Mutating a minibinder against the Der KH-like domain

The target is the KH-like domain of the GTPase Der from Chlorobium chlorochromatii.

Target sequence: QNVSTSQLNKFLEQTLAQVHPATKSGRELKIKYMTQLKSAWPVFGFFCNDPLLVQSNFRKFLENKLREAYNFEGVPISLRFLHKN

Starting minibinder: SKKYLYEIVSDKKYKNPMDFAYDVIAAILQNVEEKDYPKYYGVFDTIMDKMEEAKEKGEKPSSVKVKMTEEVYELIKEAIKDSDISIKLVGN

Every structure and binding outcome here comes from prediction, and none has been measured.

1. The first variant has valine in place of Ile25 in the binder's helix 1, plus arginine in place of Glu34 and threonine in place of Asp45 in helix 2. Ile25 rests against target Tyr33, while Glu34 and Asp45 form salt bridges with target Arg80 and Lys84, respectively. Against the starting design, these mutations are predicted to make a far poorer binder. No reliable complex emerges, plausibly because both salt bridges are lost and one arginine would face another.

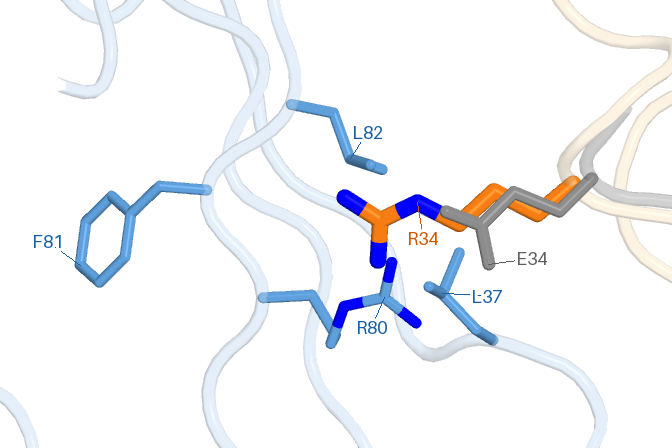
Arginine (orange) in place of Glu34 (gray), overlaid on the earlier pose, with target Leu37, Arg80 and Leu82 in blue. Dashes in these pictures mark polar contacts in a single prediction; a bond that most other predictions lack is treated as absent in the text.

2. Helix 1 gets asparagine in place of Asp19 and isoleucine in place of Ala26, which touch target Ser6 and Thr5, respectively. According to the prediction, this variant binds worse than the starting design. Its placement is uncertain. Isoleucine may crowd target Thr5, but the lost charge could also matter.

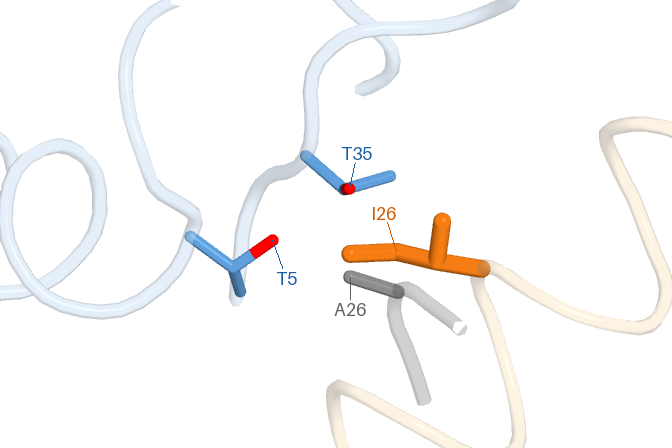
Isoleucine in place of Ala26, with target Thr5 and Thr35.

3. The only mutation is asparagine in place of Glu34, the partner of target Arg80. This variant may well bind less tightly than the starting design, going by the prediction. There is no dependable pose to inspect, but a shorter, neutral side chain cannot form the salt bridge, which suggests that the pairing matters.

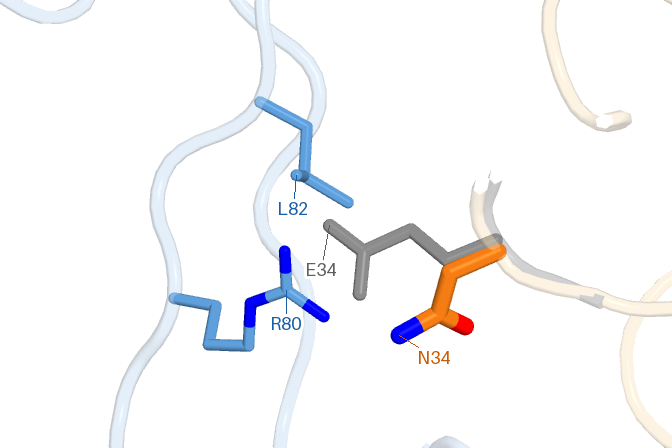
Asparagine in place of Glu34, with target Arg80 and Leu82.

4. Next come alanine in place of Leu29 in helix 1 and valine in place of Tyr37 in helix 2. Both old residues lean on target Phe47, and the tyrosine also meets target Leu82. The pair leaves the predicted hold far tighter, making this the best design so far. Binder Val37 still meets target Phe47, while binder Ala29 skims target Thr35 through Lys38. Binder Ile25 and Glu34 gain contacts with target Thr35 and Leu37, and binder Glu33 pairs with target Lys38, although binder Asp19 and Tyr22 lose some packing. Smaller side chains may let the helices settle closer.

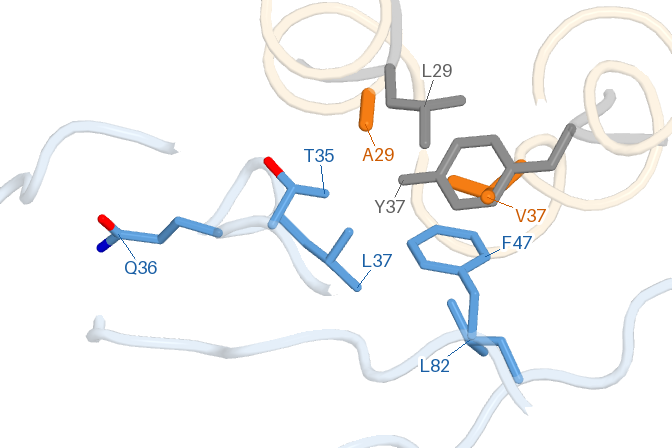
Valine in place of Tyr37 and alanine in place of Leu29, with target Gln36, Leu37, Phe47 and Leu82.

5. Building on variant 4, this one has leucine in place of Ala21, alanine in place of Gln30 and asparagine in place of Asp45. Ala21 has no lasting target contact, Gln30 touches target Gln36, and Asp45 touches target Lys84. Predicted binding is much weaker. No trustworthy pose results, so losing the charge beside target Lys84 is only one possible cause.

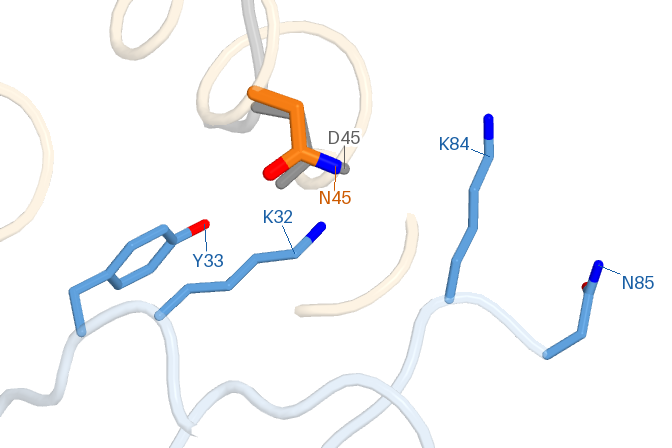
Asparagine in place of Asp45, with target Lys32, Tyr33 and Lys84.

6. The binder takes asparagine in place of Gln30, tryptophan in place of Glu34 and glutamate in place of Asp45. The originals contact target Gln36, Leu37 and Arg80, and Lys84, respectively. Introduced into the best design so far, the mutations produce a large predicted loss in binding. Asn30 hydrogen-bonds to the backbone of target Gln36, Glu45 pairs with target Lys32, and binder Ala26 leaves target Thr5. Trp34 keeps both neighbours but cannot form the salt bridge, a likely cost given variant 3.

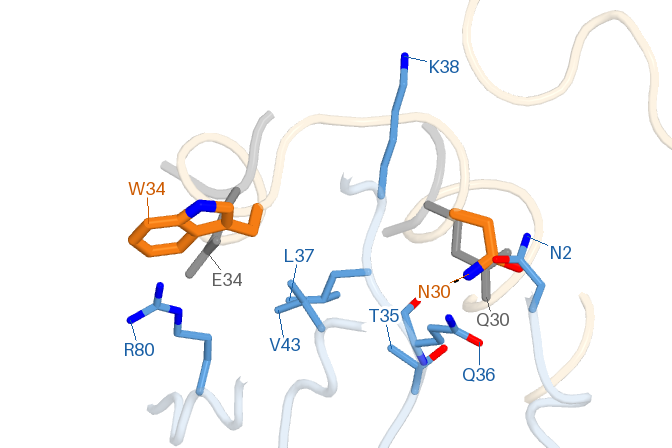
Tryptophan in place of Glu34 and asparagine in place of Gln30, with target Gln36, Leu37 and Arg80.

7. This variant has tyrosine in place of Val32, a binder loop residue that grazes target Lys38, and glutamate in place of Asp45, which touches target Lys84. Against the best design so far, the pair is predicted to make a much poorer binder. The complex is too uncertain for contacts to explain why.

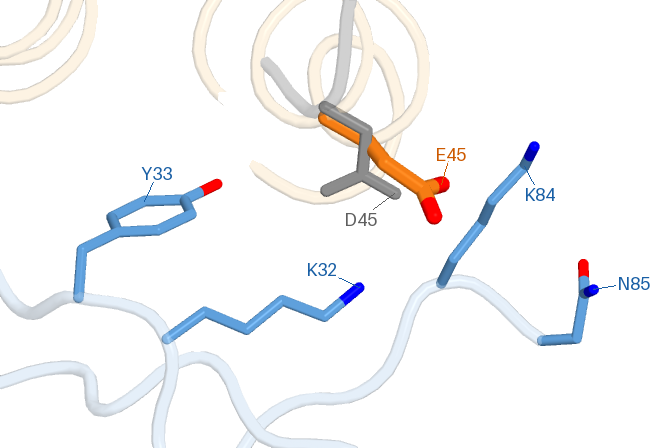
Glutamate in place of Asp45, with target Lys32, Tyr33 and Lys84.

8. Phenylalanine goes in place of binder Val37, which sits against target Phe47. According to the prediction, the variant binds worse than the best design so far. The ring reaches target Leu37, Phe47 and Leu82, but binder Ile25, Glu34 and Phe44 lose their respective contacts with target Thr35, Leu37 and Phe47. Despite some gains nearby, bulk here seems to undo part of the fit reached in variant 4.

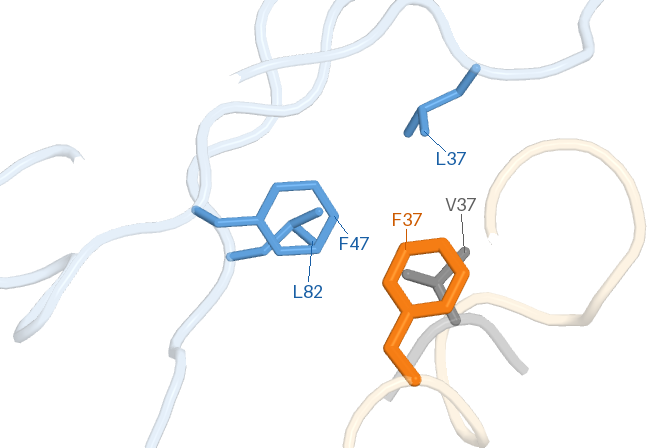
Phenylalanine in place of Val37, with target Leu37, Phe47 and Leu82.

9. Serine in place of Tyr22 comes with alanine in place of Asp45. Tyr22, in helix 1, lies on target Thr5 and Asn9, and Asp45 touches target Lys84. As modelled, this variant may well bind far less tightly than the best design so far. It finds no convincing pose, perhaps because both helices give up a contact at once.

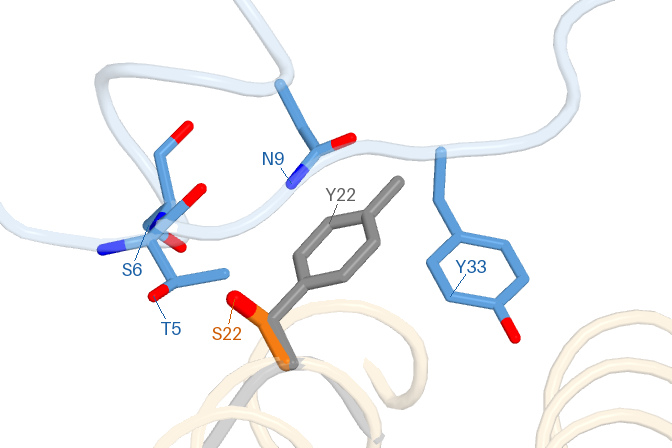
Serine in place of Tyr22, overlaid on the earlier pose, with target Thr5, Ser6 and Asn9.

10. Glycine in place of Ala26 removes a helix 1 methyl group next to target Thr5. This leaves the predicted hold tighter, and the mutation is carried forward. Gly26 only brushes target Thr5 and Thr35, while binder Gln30 gains a hydrogen bond to that same Thr5. Glycine usually costs helix stability, but here the extra room may allow a better approach.

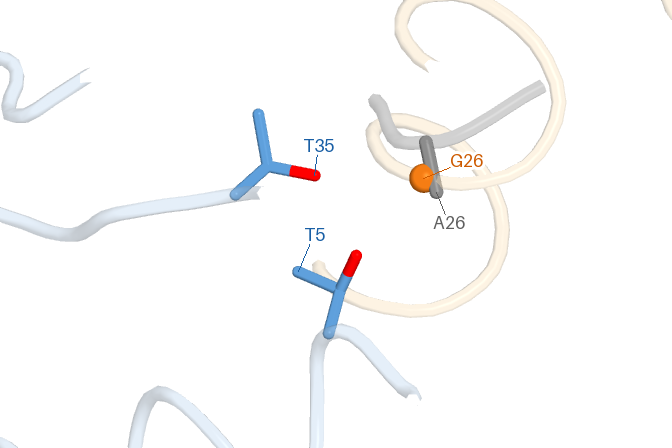
Glycine in place of Ala26, with target Thr5 and Thr35.

11. Helix 2 gets glutamate in place of Asp49, which just reaches target Lys32. Predicted binding is about the same, so variant 10 stays the best design so far. Glu49 makes no persistent contact, and there was probably little to lose.

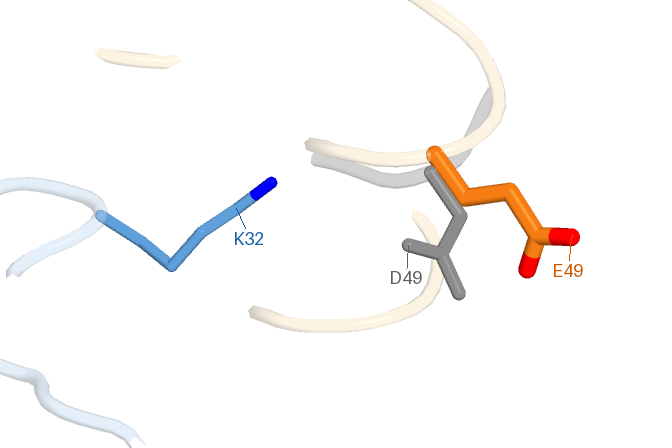
Glutamate in place of Asp49, with target Lys32.

12. The mutations are glutamine in place of Gly26, aspartate in place of Tyr41 and glutamate in place of Asp45. Gly26 skims target Thr5 and Thr35, Tyr41 in helix 2 rests on target Phe47, and Asp45 grazes target Lys84 and Asn85. Together they produce essentially no net change in predicted binding and are not kept. Gln26 hydrogen-bonds to the backbone of target Thr5, Asp41 hydrogen-bonds to target Tyr33, and Glu45 pairs with target Lys32 and Lys84. These gains may be offset as binder Glu33 loses target Lys38 and binder Phe44 loses target Phe47.

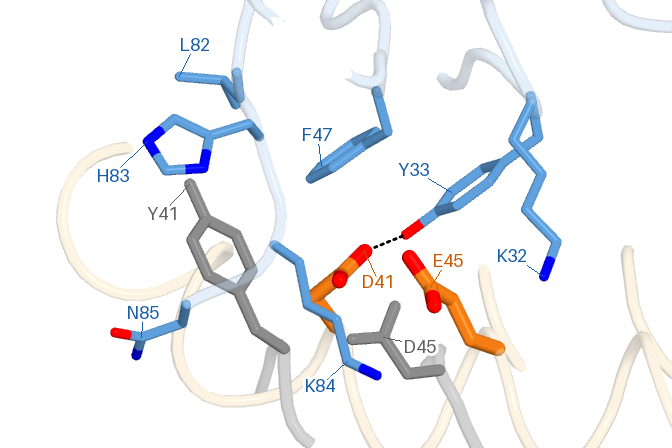
Aspartate in place of Tyr41 and glutamate in place of Asp45, with target Lys32, Tyr33, Phe47 and Lys84.

13. This variant has threonine in place of Val9 in strand 1, phenylalanine in place of Met48 in helix 2 and phenylalanine in place of Tyr73 in helix 3. Only Met48 steadily touches the target, at Tyr33. Against the best design so far, the set is predicted to make a better binder, and all three are kept. Phe48 lies against target Lys32 and Tyr33. Binder Tyr41 and Phe44 gain contacts with target Leu82 and Tyr33, and binder Asp45 pairs with target Lys32. The new interface ring may organize this patch, though the other two mutations could contribute through the fold.

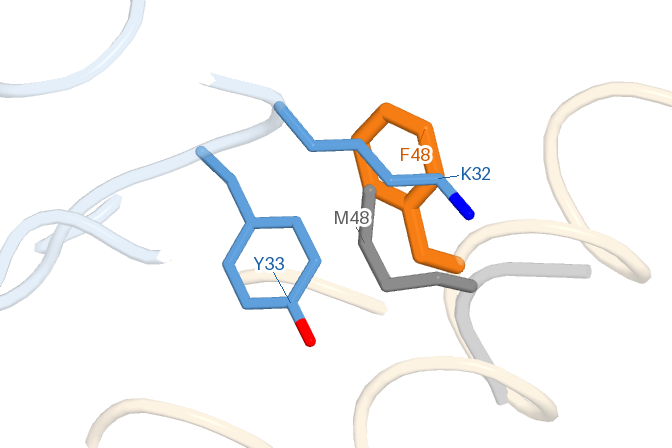
Phenylalanine in place of Met48, with target Lys32 and Tyr33.

14. Next are glutamate in place of Asp11, leucine in place of Gln30 and serine in place of Tyr41. Asp11 is a loop residue without lasting target contact, Gln30 hydrogen-bonds to target Asn2 and Thr5, and Tyr41 covers target Phe47 and Leu82 through Lys84. According to the prediction, the variant binds about as well as variant 13, which stays. Leu30 meets target Asn2, Gln36 and Leu37, Ser41 hydrogen-bonds to target Asn85, and the backbones of binder Ala29 and target Lys38 form a hydrogen bond. These may compensate for the missing ring and a lost salt bridge to target Lys84.

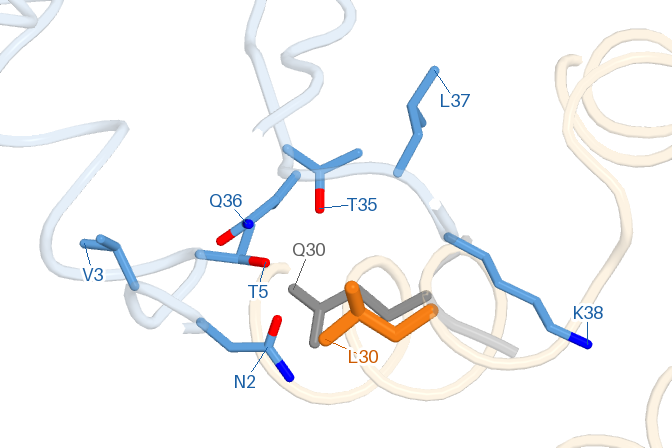
Leucine in place of Gln30, with target Asn2, Thr5, Gln36 and Leu37.

15. Helix 2 takes valine in place of Glu34, isoleucine in place of Phe44 and serine in place of Asp45. Glu34 pairs with target Arg80, Phe44 contacts target Tyr33 and Phe47, and Asp45 bridges target Lys32 and Lys84. By the prediction, this variant may well bind much less tightly than the best design so far. Val34 retains only target Leu37, Ile44 hardly reaches target Tyr33, and Ser45 has no stable partner. Losing salt bridges and aromatic packing together probably explains the drop.

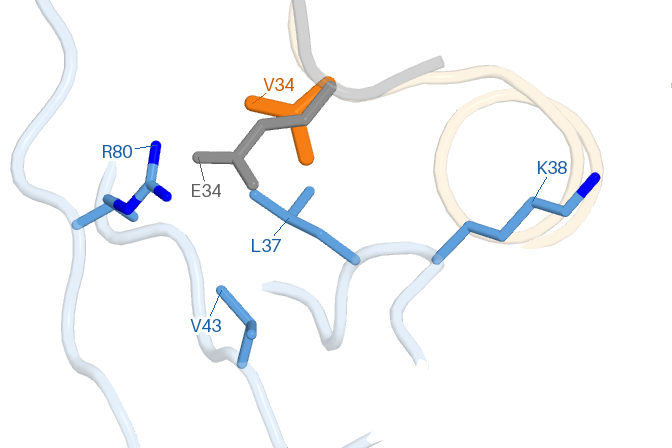
Valine in place of Glu34, with target Leu37, Val43 and Arg80.

16. The binder gets valine in place of Asp19, methionine in place of Glu33 and glutamate in place of Phe48. Asp19 hydrogen-bonds to target Ser6, the loop residue Glu33 pairs with target Lys38, and Phe48 rests on target Lys32 and Tyr33. The mutations leave the predicted hold far looser than in the best design so far. Val19 only grazes target Ser6, and Met33 has no steady contact. Glu48 pairs with target Lys32 and Lys84 and hydrogen-bonds to target Tyr33, which apparently cannot repay the losses, including packing on target Thr35 and Leu82.

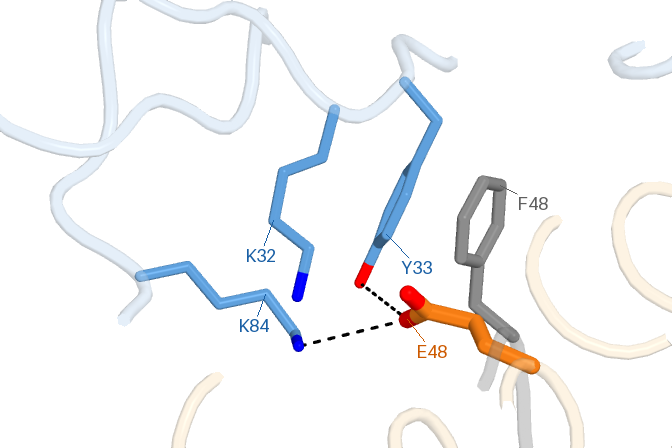
Glutamate in place of Phe48, with target Lys32, Tyr33 and Lys84.

17. Glycine goes in place of Asp45, which bridges target Lys32 and Lys84 and makes a backbone hydrogen bond to target Tyr33. Predicted binding is weaker than for the best design so far. Gly45 makes only glancing contacts, binder Tyr41 trades target Lys84 for Asn85, and binder Asp49 loses a salt bridge to target Lys32. The acid probably anchors these lysines, though glycine may also loosen the helix.

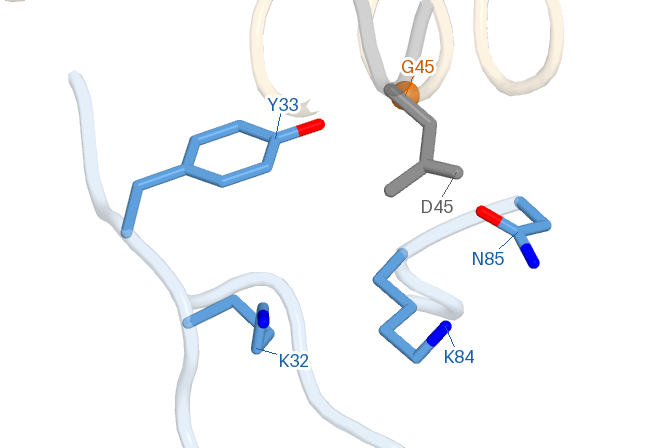
Glycine in place of Asp45, with target Lys32, Tyr33, Lys84 and Asn85.

18. Leucine in place of Gln30 returns, now with valine in place of Ile76 in helix 3. Gln30 hydrogen-bonds to target Asn2 and Thr5, while Ile76 has no regular target contact. Introduced into the best design so far, the pair produces about no change in predicted binding and is not kept. Leu30 again meets target Asn2, Gln36 and Leu37, and the backbone bond between binder Ala29 and target Lys38 reappears, seemingly an even trade.

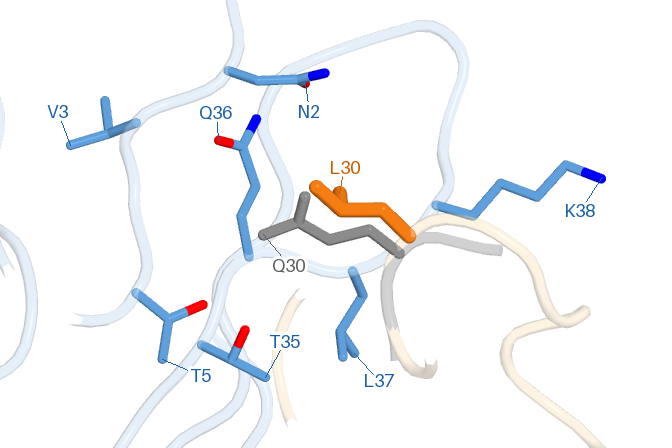
Leucine in place of Gln30, with target Asn2, Thr5, Gln36 and Lys38.

19. Helix 2 gets aspartate in place of Tyr41 and glutamate in place of Phe44. Both rings touch target Phe47, with Tyr41 also covering target Leu82 through Lys84 and Phe44 meeting target Tyr33. Against the best design so far, the pair is predicted to make a far poorer binder. Both acids pair with target Lys84, and Glu44 hydrogen-bonds to target Tyr33, but neither covers target Phe47. Since variants 12 and 14 tolerate replacing Tyr41, the likelier cause is losing Phe44, or both rings together.

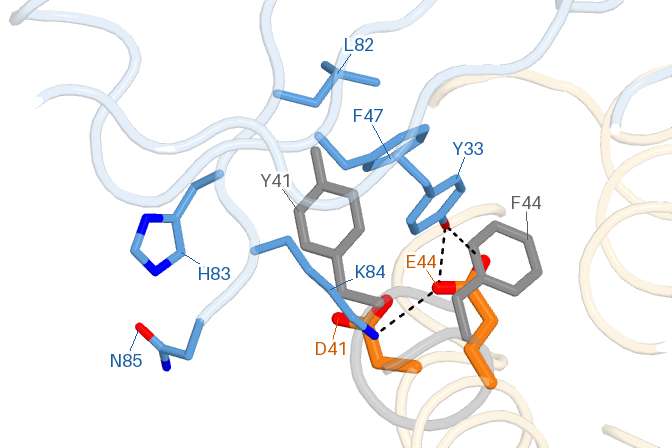
Aspartate in place of Tyr41 and glutamate in place of Phe44, with target Tyr33, Phe47 and Lys84.

The best design overall is variant 13, predicted to bind far better than the start, with a confidently modelled interface. It carries Ala29 and Val37 from variant 4, Gly26 from variant 10, and its own Thr9, Phe48 and Phe73.

Final sequence: SKKYLYEITSDKKYKNPMDFAYDVIGAIAQNVEEKDVPKYYGVFDTIFDKMEEAKEKGEKPSSVKVKMTEEVFELIKEAIKDSDISIKLVGN

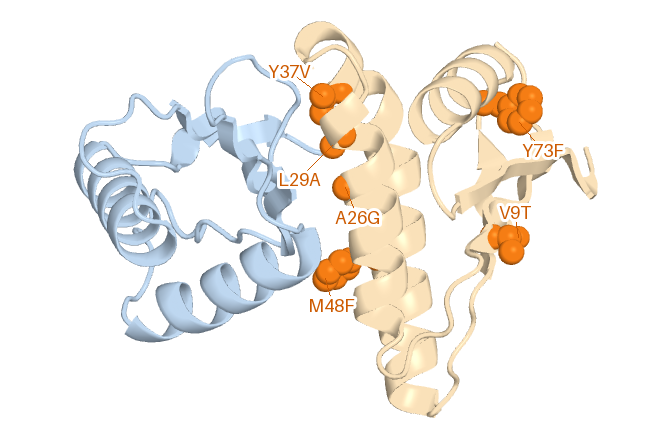
The final complex, with the target pale blue, the binder pale orange and side chains that differ from the start as orange spheres.

The predictions favor an aromatic patch flanked by acids. Binder Tyr41, Phe44 and Phe48 together cover target Tyr33, Phe47 and Leu82. Binder Glu34 pairs with target Arg80, and binder Asp45 with target Lys32 and Lys84, and single mutations support both choices. Binder Glu33 adds a salt bridge to target Lys38, while binder Tyr22 and Ile25 supply packing from helix 1, though these three are only ever mutated alongside others.

The predictions also favor small side chains where the binder approaches target Thr5, Thr35 and Phe47: glycine at binder position 26, and alanine at 29 together with valine at 37. Binder position 30 accepts glutamine or leucine and 49 accepts either acid, while polar replacements at 26 and 41 are tolerated in some combinations. They disfavor an aromatic ring at binder position 37, removing the acid at 34 or 45, and combinations that swap Phe44 or Phe48 for an acid, even when new salt bridges appear.